# Reworking a nanobody against MLP-like protein 329

The target was MLP-like protein 329 from Brassicales, or possibly one domain of it: MATSGTYVTEVPLKGSADKHYKRWRDENHLFPDAIGHHIQGVTVHDGEWDSHEAIKIWNYTCDGKPEVFKERKEIDDENMVITFRGLEGHVMEQLKVYDLIYQFSQKSPDDIVCKITMIWEKRTDDSPEPSNYMKFLKSVVADMDEHVLKA

The starting binder was a nanobody (VHH): QVQLVESGGGVVQAGGSLRLSCAASGSISSIYVMAWYRQAPGNVRRLVAAIFIIGGPTNYEDSVRGRFTISRDNAENTVSLQMNSLKPEDTAIYYCNVYYTPSDGDKFRDSWGQGTQVTVSS

Predicted complex (target, then binder):
Amino acid sequence: MATSGTYVTEVPLKGSADKHYKRWRDENHLFPDAIGHHIQGVTVHDGEWDSHEAIKIWNYTCDGKPEVFKERKEIDDENMVITFRGLEGHVMEQLKVYDLIYQFSQKSPDDIVCKITMIWEKRTDDSPEPSNYMKFLKSVVADMDEHVLKA
Amino acid sequence: QVQLVESGGGVVQAGGSLRLSCAASGSISSIYVMAWYRQAPGNVRRLVAAIFIIGGPTNYEDSVRGRFTISRDNAENTVSLQMNSLKPEDTAIYYCNVYYTPSDGDKFRDSWGQGTQVTVSS
């Protein structure tokens, strides 16, 4: 049976797609101050905050567990898509593929949606499906909304 | 391969203080997280405090925020938990946890201490 899959969900947000996109594209250094109960730190390992293929390390808490995630960022300005390709971390102990794709779309002058796509593959048949991580990602996107609106 | 040595547990009166220490030794290239968890009888093991070595941020369980302080000692592979204003509900076995890369590998791994008992009497 398939040991890989794709989760897709949408999170409704307020304001401008451009501002939300910029926060996720270039401004991850603002996450700890804005949503520090989810994200305790973000560090550039290689490149710059706004660089295509920058490598970053995320310090976060998911389901009461402090975790680390190392990723390579891909930027698609034409479609307003930011992808974090999983390289290493707690989640990668169970998954050999873990890619996170965020797309921002303006629905009306004050309403946008963020489509979260998670592409995943288990390391073994015994590995759990990563549904708790999708729930976490939804919370991060939703909670960042308030802080992007204040800008 | 990696050994965690916990110390500092014991019996203390409510309102008192204890300081836990955990030293990690062995085949370590880098440490990314050092944390303390606790487990009371009949309960699951829960995070108490964590320190992220890269960047240095800390995280605390709500019930200990302001009373407990996690810190890294001068030796980078040692973490301490200063526990002030102790309450009977803090009674538990406290476990050290580290997330690291070994010297002879490049994959992230967890290691756990054997635990140290903290008992707070009223």

The site lay mostly on the target's strands, running from Q40, T43, N59 and T61 across P66 and V68 to E88 and G89, beside the helical residues H90 and E93. At the start, the binder's CDR2 covered the Q40 side, its V33, L47 and A50 gathered around target P66, and its CDR3 reached the helix. Numbering is sequential along each chain and follows no antibody scheme.

All structures and outcomes here came from comparing computed models, and none was measured. Each design was built on the best one so far, the baseline.

## Design 1: F to S at position 52

Binder F52, in CDR2, lay against target Q40, N59, P66 and V68. As a result of its replacement with serine, predicted affinity fell, and the baseline stayed.

The variant could not be placed reliably on the target. Serine was probably too small to cover the surface that the ring had spanned.

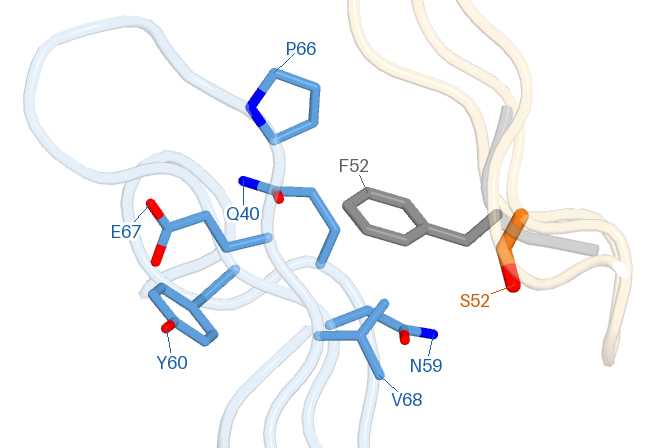
F to S at position 52, laid onto the earlier pose, with the old side chain gray, the new one orange, and target Q40, N59, P66 and V68 among the residues in blue. Dashes in these pictures mark polar contacts in a single prediction; only those that persist from model to model count as bonds in the text.

## Design 2: Y to N at position 99

In CDR3, Y99 touched target V68, G89 and H90, and hydrogen-bonded to E93 and the backbone of G89 and H90. With asparagine there, the predicted binding outlook was positive, and this became the baseline.

N99 rested against target H90 and hydrogen-bonded to it. Elsewhere, binder Y32, I54 and P57 gained contact with target V68, I57 and N59, respectively. The shorter side chain may have let the other loops settle closer, outweighing the lost bonds.

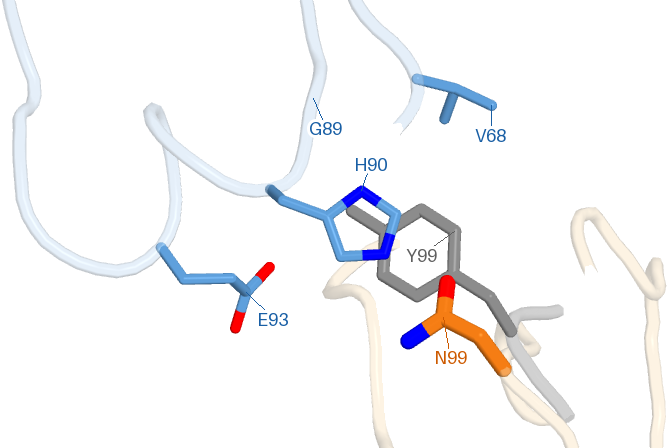
Y to N at position 99, with target V68, G89, H90 and E93.

## Design 3: F to Y at position 52 and F to A at position 108

Binder F52 now covered target Q40, N59 and P66 through V68. F108, in CDR3, lay on target G89, H90 and E93, with a backbone hydrogen bond to E93. Set against the baseline, the variant with tyrosine and alanine was a weaker predicted binder and was dropped.

Y52 added hydrogen bonds to target Q40, T61 and the Y60 backbone, while A108 only grazed E93. Losing the ring at 108 was a plausible cost, but the two replacements were not separated.

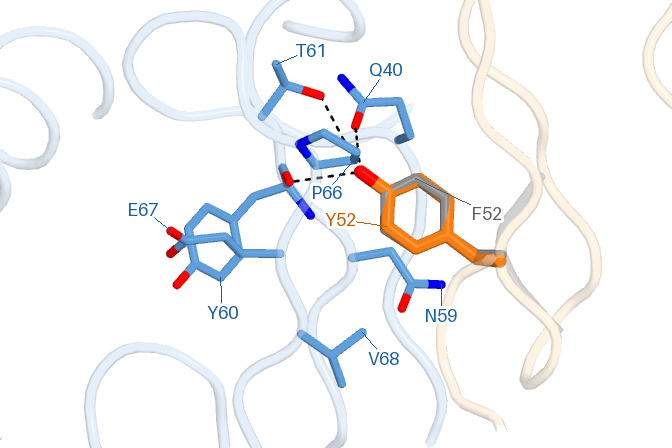
F to Y at position 52, with target residues including Q40, Y60 and T61.

## Design 4: F to W at position 108

The binder's F108, over target G89, H90 and E93, was replaced with tryptophan. Once it was in the sequence, modelled affinity was higher, and W108 was carried forward.

W108 kept those contacts and the backbone bond and also reached target V68, which binder Y32 no longer touched. A broad ring probably suited this patch because glycine leaves the target's backbone open to flat packing.

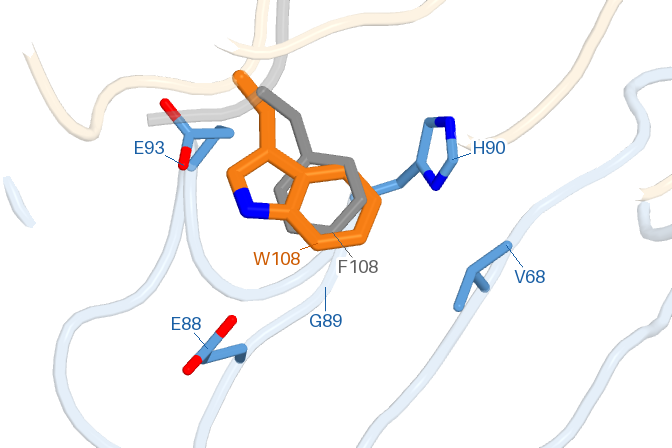
F to W at position 108, with target V68, G89, H90 and E93.

## Design 5: G to A at position 55 and D to E at position 110

Binder G55 only brushed target T43, and D110 formed a salt bridge with target K65. As a result of placing alanine and glutamate there, much of the predicted affinity was lost, and neither was kept.

No dependable binding pose emerged. A methyl group might have strained the CDR2 turn, or the longer acid might have fitted poorly, but neither could be singled out.

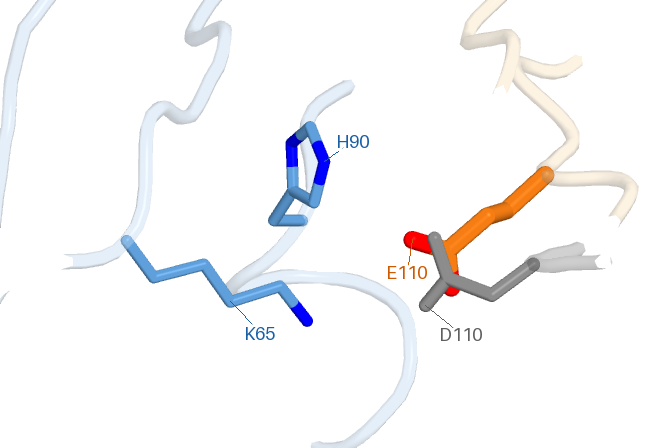
D to E at position 110, with target K65 and H90.

## Design 6: P to A at position 57

P57, in CDR2, sat against target Q40 and N59. For the alanine replacement, the computed outlook was favorable, and it joined the baseline.

A57 touched only target Q40, and binder I54 lost its contact with target T43. The contacts therefore did not explain the gain, although removing proline may have relaxed the loop.

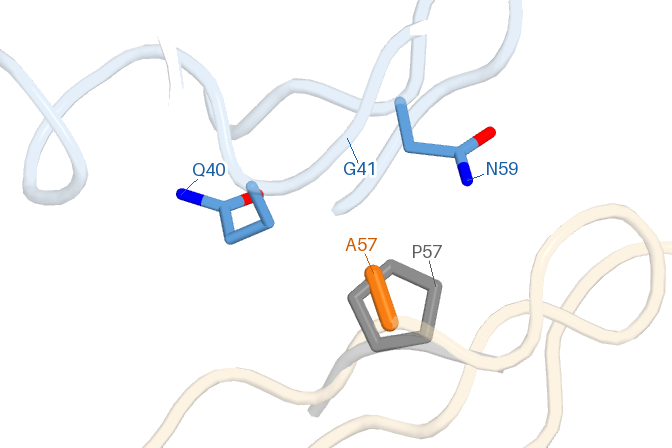
P to A at position 57, with target Q40, G41 and N59.

## Design 7: F to W at position 52

Binder F52 still spanned target Q40, N59 and P66 through V68. The tryptophan variant was predicted to bind about as well as the baseline, which stayed in place.

W52 gained target Y60 and a hydrogen bond to the E67 backbone but gave up V68, and the bridge from binder D110 to target K65 disappeared. Gains and losses apparently cancelled.

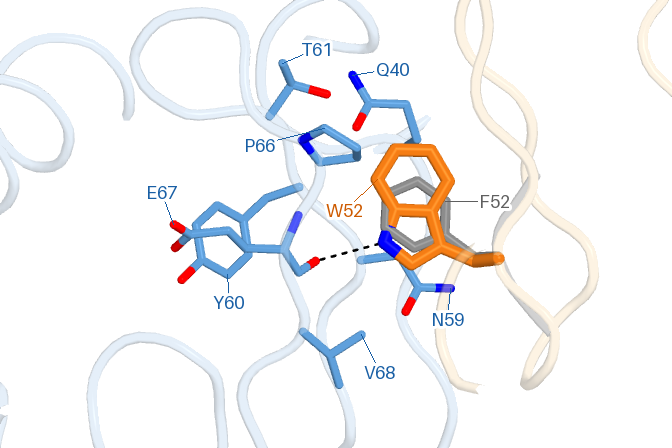
F to W at position 52, with target residues including Y60, P66, E67 and V68.

## Design 8: G to N at position 55 and A to W at position 57

Binder G55 lay at the fringe of target T43, and A57 rested on target Q40. Once asparagine and tryptophan were in, expected affinity was far lower, and the pair was discarded.

The model found no convincing placement. Added bulk may have crowded CDR2 against the strands, though either replacement could have been responsible.

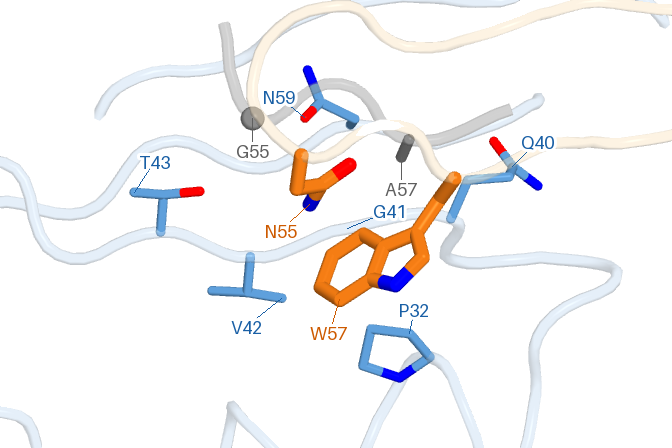
G to N at position 55 and A to W at position 57, with target Q40, G41, T43 and N59.

## Design 9: A to T at position 57 and K to I at position 107

Binder A57 contacted target Q40, while K107, in CDR3, hardly reached target E93. Replacing them with threonine and isoleucine cost predicted affinity, so the baseline held.

T57 touched target Q40 and G41 and hydrogen-bonded to N59 and the Q40 backbone, while I107 made no consistent contact. The new bonds may not have repaid the cost of stripping water from polar groups, but the contacts left the cause open.

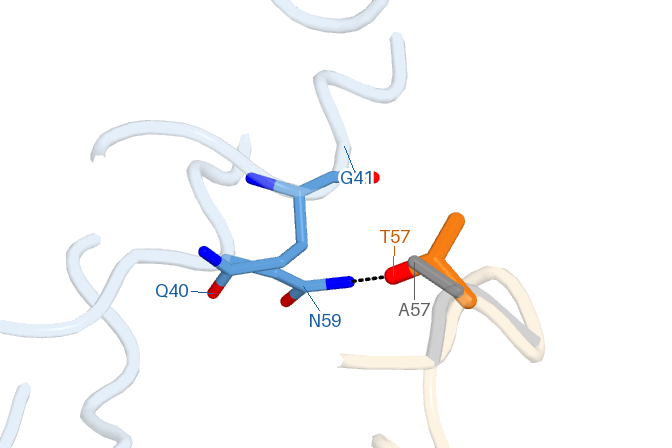
A to T at position 57, with target Q40, G41 and N59.

## Design 10: N to D at position 59

The binder's own N59 leaned on target Q40 and hydrogen-bonded to T61. With aspartate, the predicted outlook was strongly negative, and asparagine stayed.

D59 kept both interactions, and binder I54 regained target T43, so the contacts did not account for the drop. One possibility was the penalty for partly burying a charge against neutral partners.

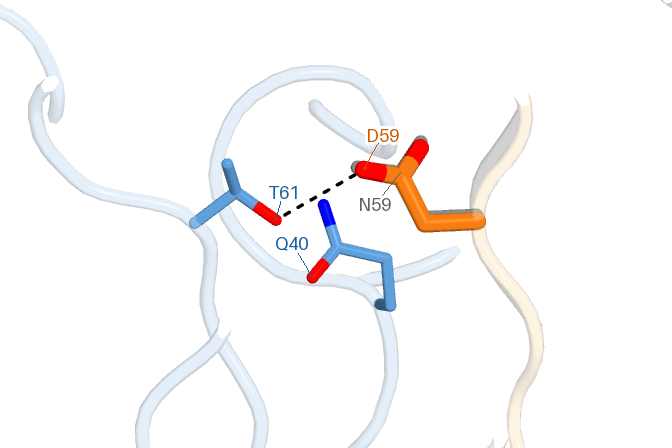
N to D at binder position 59, with target Q40 and T61.

## Design 11: W to Y at position 108

Binder W108 covered target V68, G89, H90 and E93. Set against the baseline, the tyrosine variant was a roughly equivalent binder in the model and was not adopted.

Y108 lost target V68 and the backbone bond to E93 but kept the remaining packing, while binder K107 gained a salt bridge to target E88. That bridge may have compensated for the smaller ring.

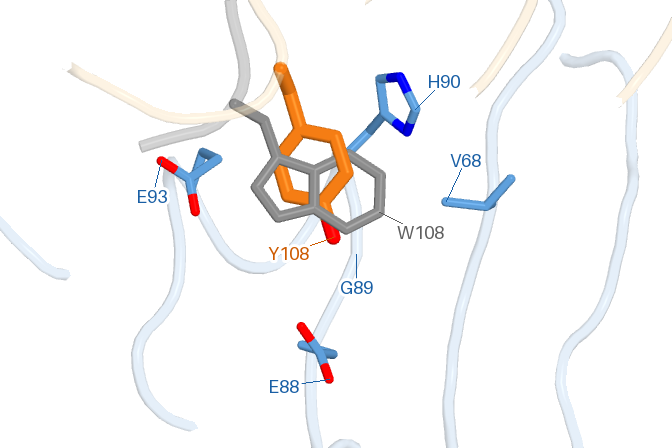
W to Y at position 108, with target V68, E88, G89, H90 and E93.

## Design 12: W to D at position 108

The same tryptophan, stretching from target V68 to the helix, was replaced with aspartate. Once that was in place, computed affinity was much lower, and W108 remained.

D108 had no lasting contact with the target, although binder I54 again touched target T43. The replacement removed the aromatic surface and probably brought repulsion from target E88 and E93.

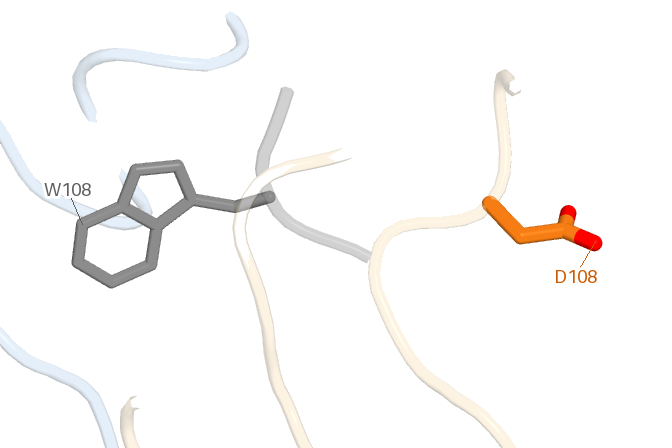
W to D at position 108, with the old binder laid onto the new pose and no target residue near enough to draw.

## Design 13: F to W at position 52 and K to I at position 107

Binder F52 occupied the patch around target P66, and K107 skimmed target E93. With tryptophan and isoleucine, predicted affinity was neither gained nor lost, and the baseline stood.

W52 repeated its contacts from design 7, and I107 scarcely met target E93. Isoleucine thus seemed harmless here, making threonine the likelier liability in design 9.

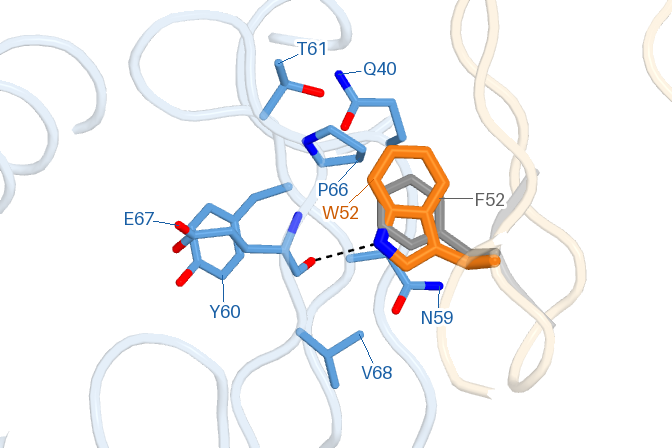
F to W at position 52, with target residues including Q40, N59, Y60 and P66.

## Design 14: T to I at position 58

T58, in CDR2, made only glancing contact with target Q40. The modelled outlook for isoleucine was neutral, and threonine was retained.

I58 was equally peripheral, which probably explained the tolerance. Binder I54 lost its backbone hydrogen bond to target N59 without evident cost.

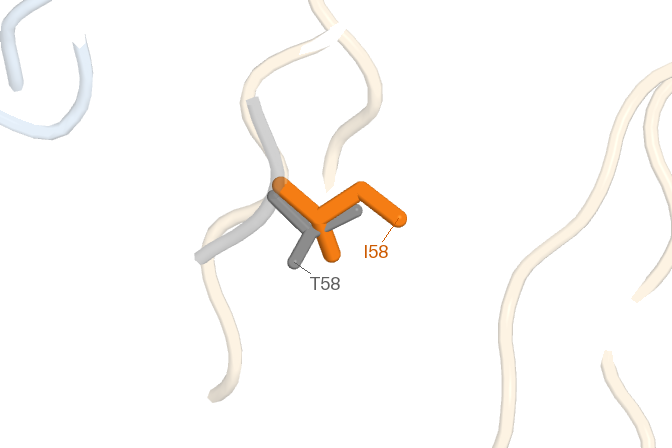
T to I at position 58, with no target residue close enough to show.

## Design 15: F to W at position 52 and D to Y at position 106

Binder F52 lay across target Q40, N59 and P66 through V68, while D106, in CDR3, just reached target E93. The variant with tryptophan and tyrosine was a stronger predicted binder than the baseline, and both replacements were carried forward.

W52 made its familiar contacts, and Y106 found no stable partner. Binder K107 gained a salt bridge to target E88, while W108 lost its backbone bond to target E93. Since W52 alone had been neutral, the gain pointed to position 106, alone or together with W52. Removing an acid near the target's glutamates may have eased repulsion.

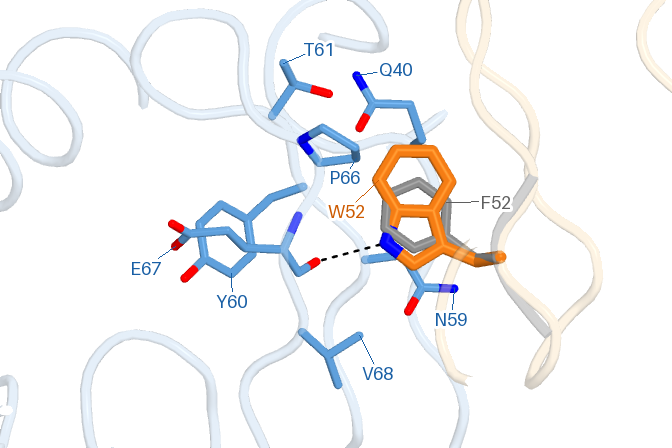
F to W at position 52, with target residues including Q40, Y60, P66 and E67.

## Design 16: G to S at position 55

Binder G55, in marginal contact with target T43, was replaced with serine. Once it was in the sequence, expected affinity was essentially unchanged, and glycine stayed.

S55 hydrogen-bonded to target N59, while binder I54 lost its backbone bond to that residue and its packing against target I57. This looked like an even exchange, and suggested that glycine was not indispensable.

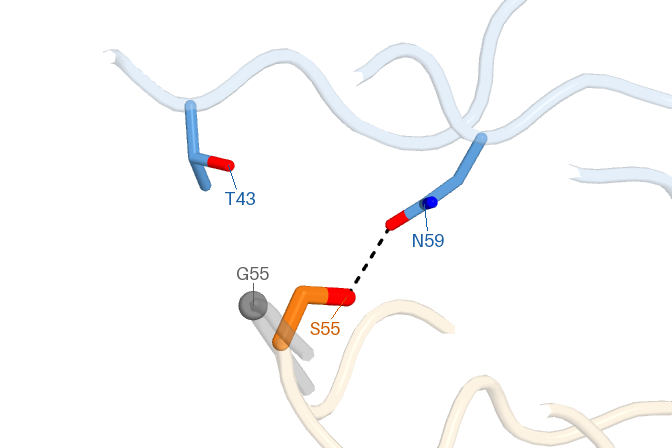
G to S at position 55, with target T43 and N59.

## The best design and what the target favors

Design 15 was the best overall: QVQLVESGGGVVQAGGSLRLSCAASGSISSIYVMAWYRQAPGNVRRLVAAIWIIGGATNYEDSVRGRFTISRDNAENTVSLQMNSLKPEDTAIYYCNVNYTPSDGYKWRDSWGQGTQVTVSS

It carried F to W at position 52, P to A at 57, Y to N at 99, D to Y at 106 and F to W at 108. Its predicted binding was far better than that of the starting nanobody, and its interface was modelled with confidence.

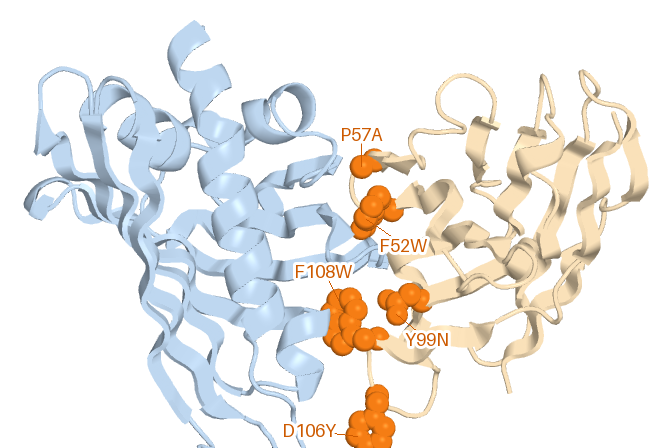
The whole final complex, with the target pale blue, the binder pale orange, and side chains that differ from the start as orange spheres.

The predictions favored an aromatic anchor at each side of the site: phenylalanine or tryptophan at binder position 52, over target Q40, N59 and P66, and tryptophan or tyrosine at 108, over target G89, H90 and E93. Binder V33, L47 and A50 completed the packing around target P66, and I54 lay on target I57, though none of these was varied.

Neutral amides were preferred at binder positions 59 and 99, bonding to target T61 and H90, and a small alanine did best at 57. Near the target's glutamates, the models favored tyrosine over aspartate at 106, at least alongside W52, with binder K107 bridging to target E88.

The predictions argued against serine at 52 and strongly against aspartate at 59 or 108. Paired replacements that enlarged position 55 along with 57 or 110 also fared very poorly. Extra hydrogen bonds alone were an unreliable guide to predicted affinity, which appeared to depend more on aromatic coverage, loop fit and the placement of charge.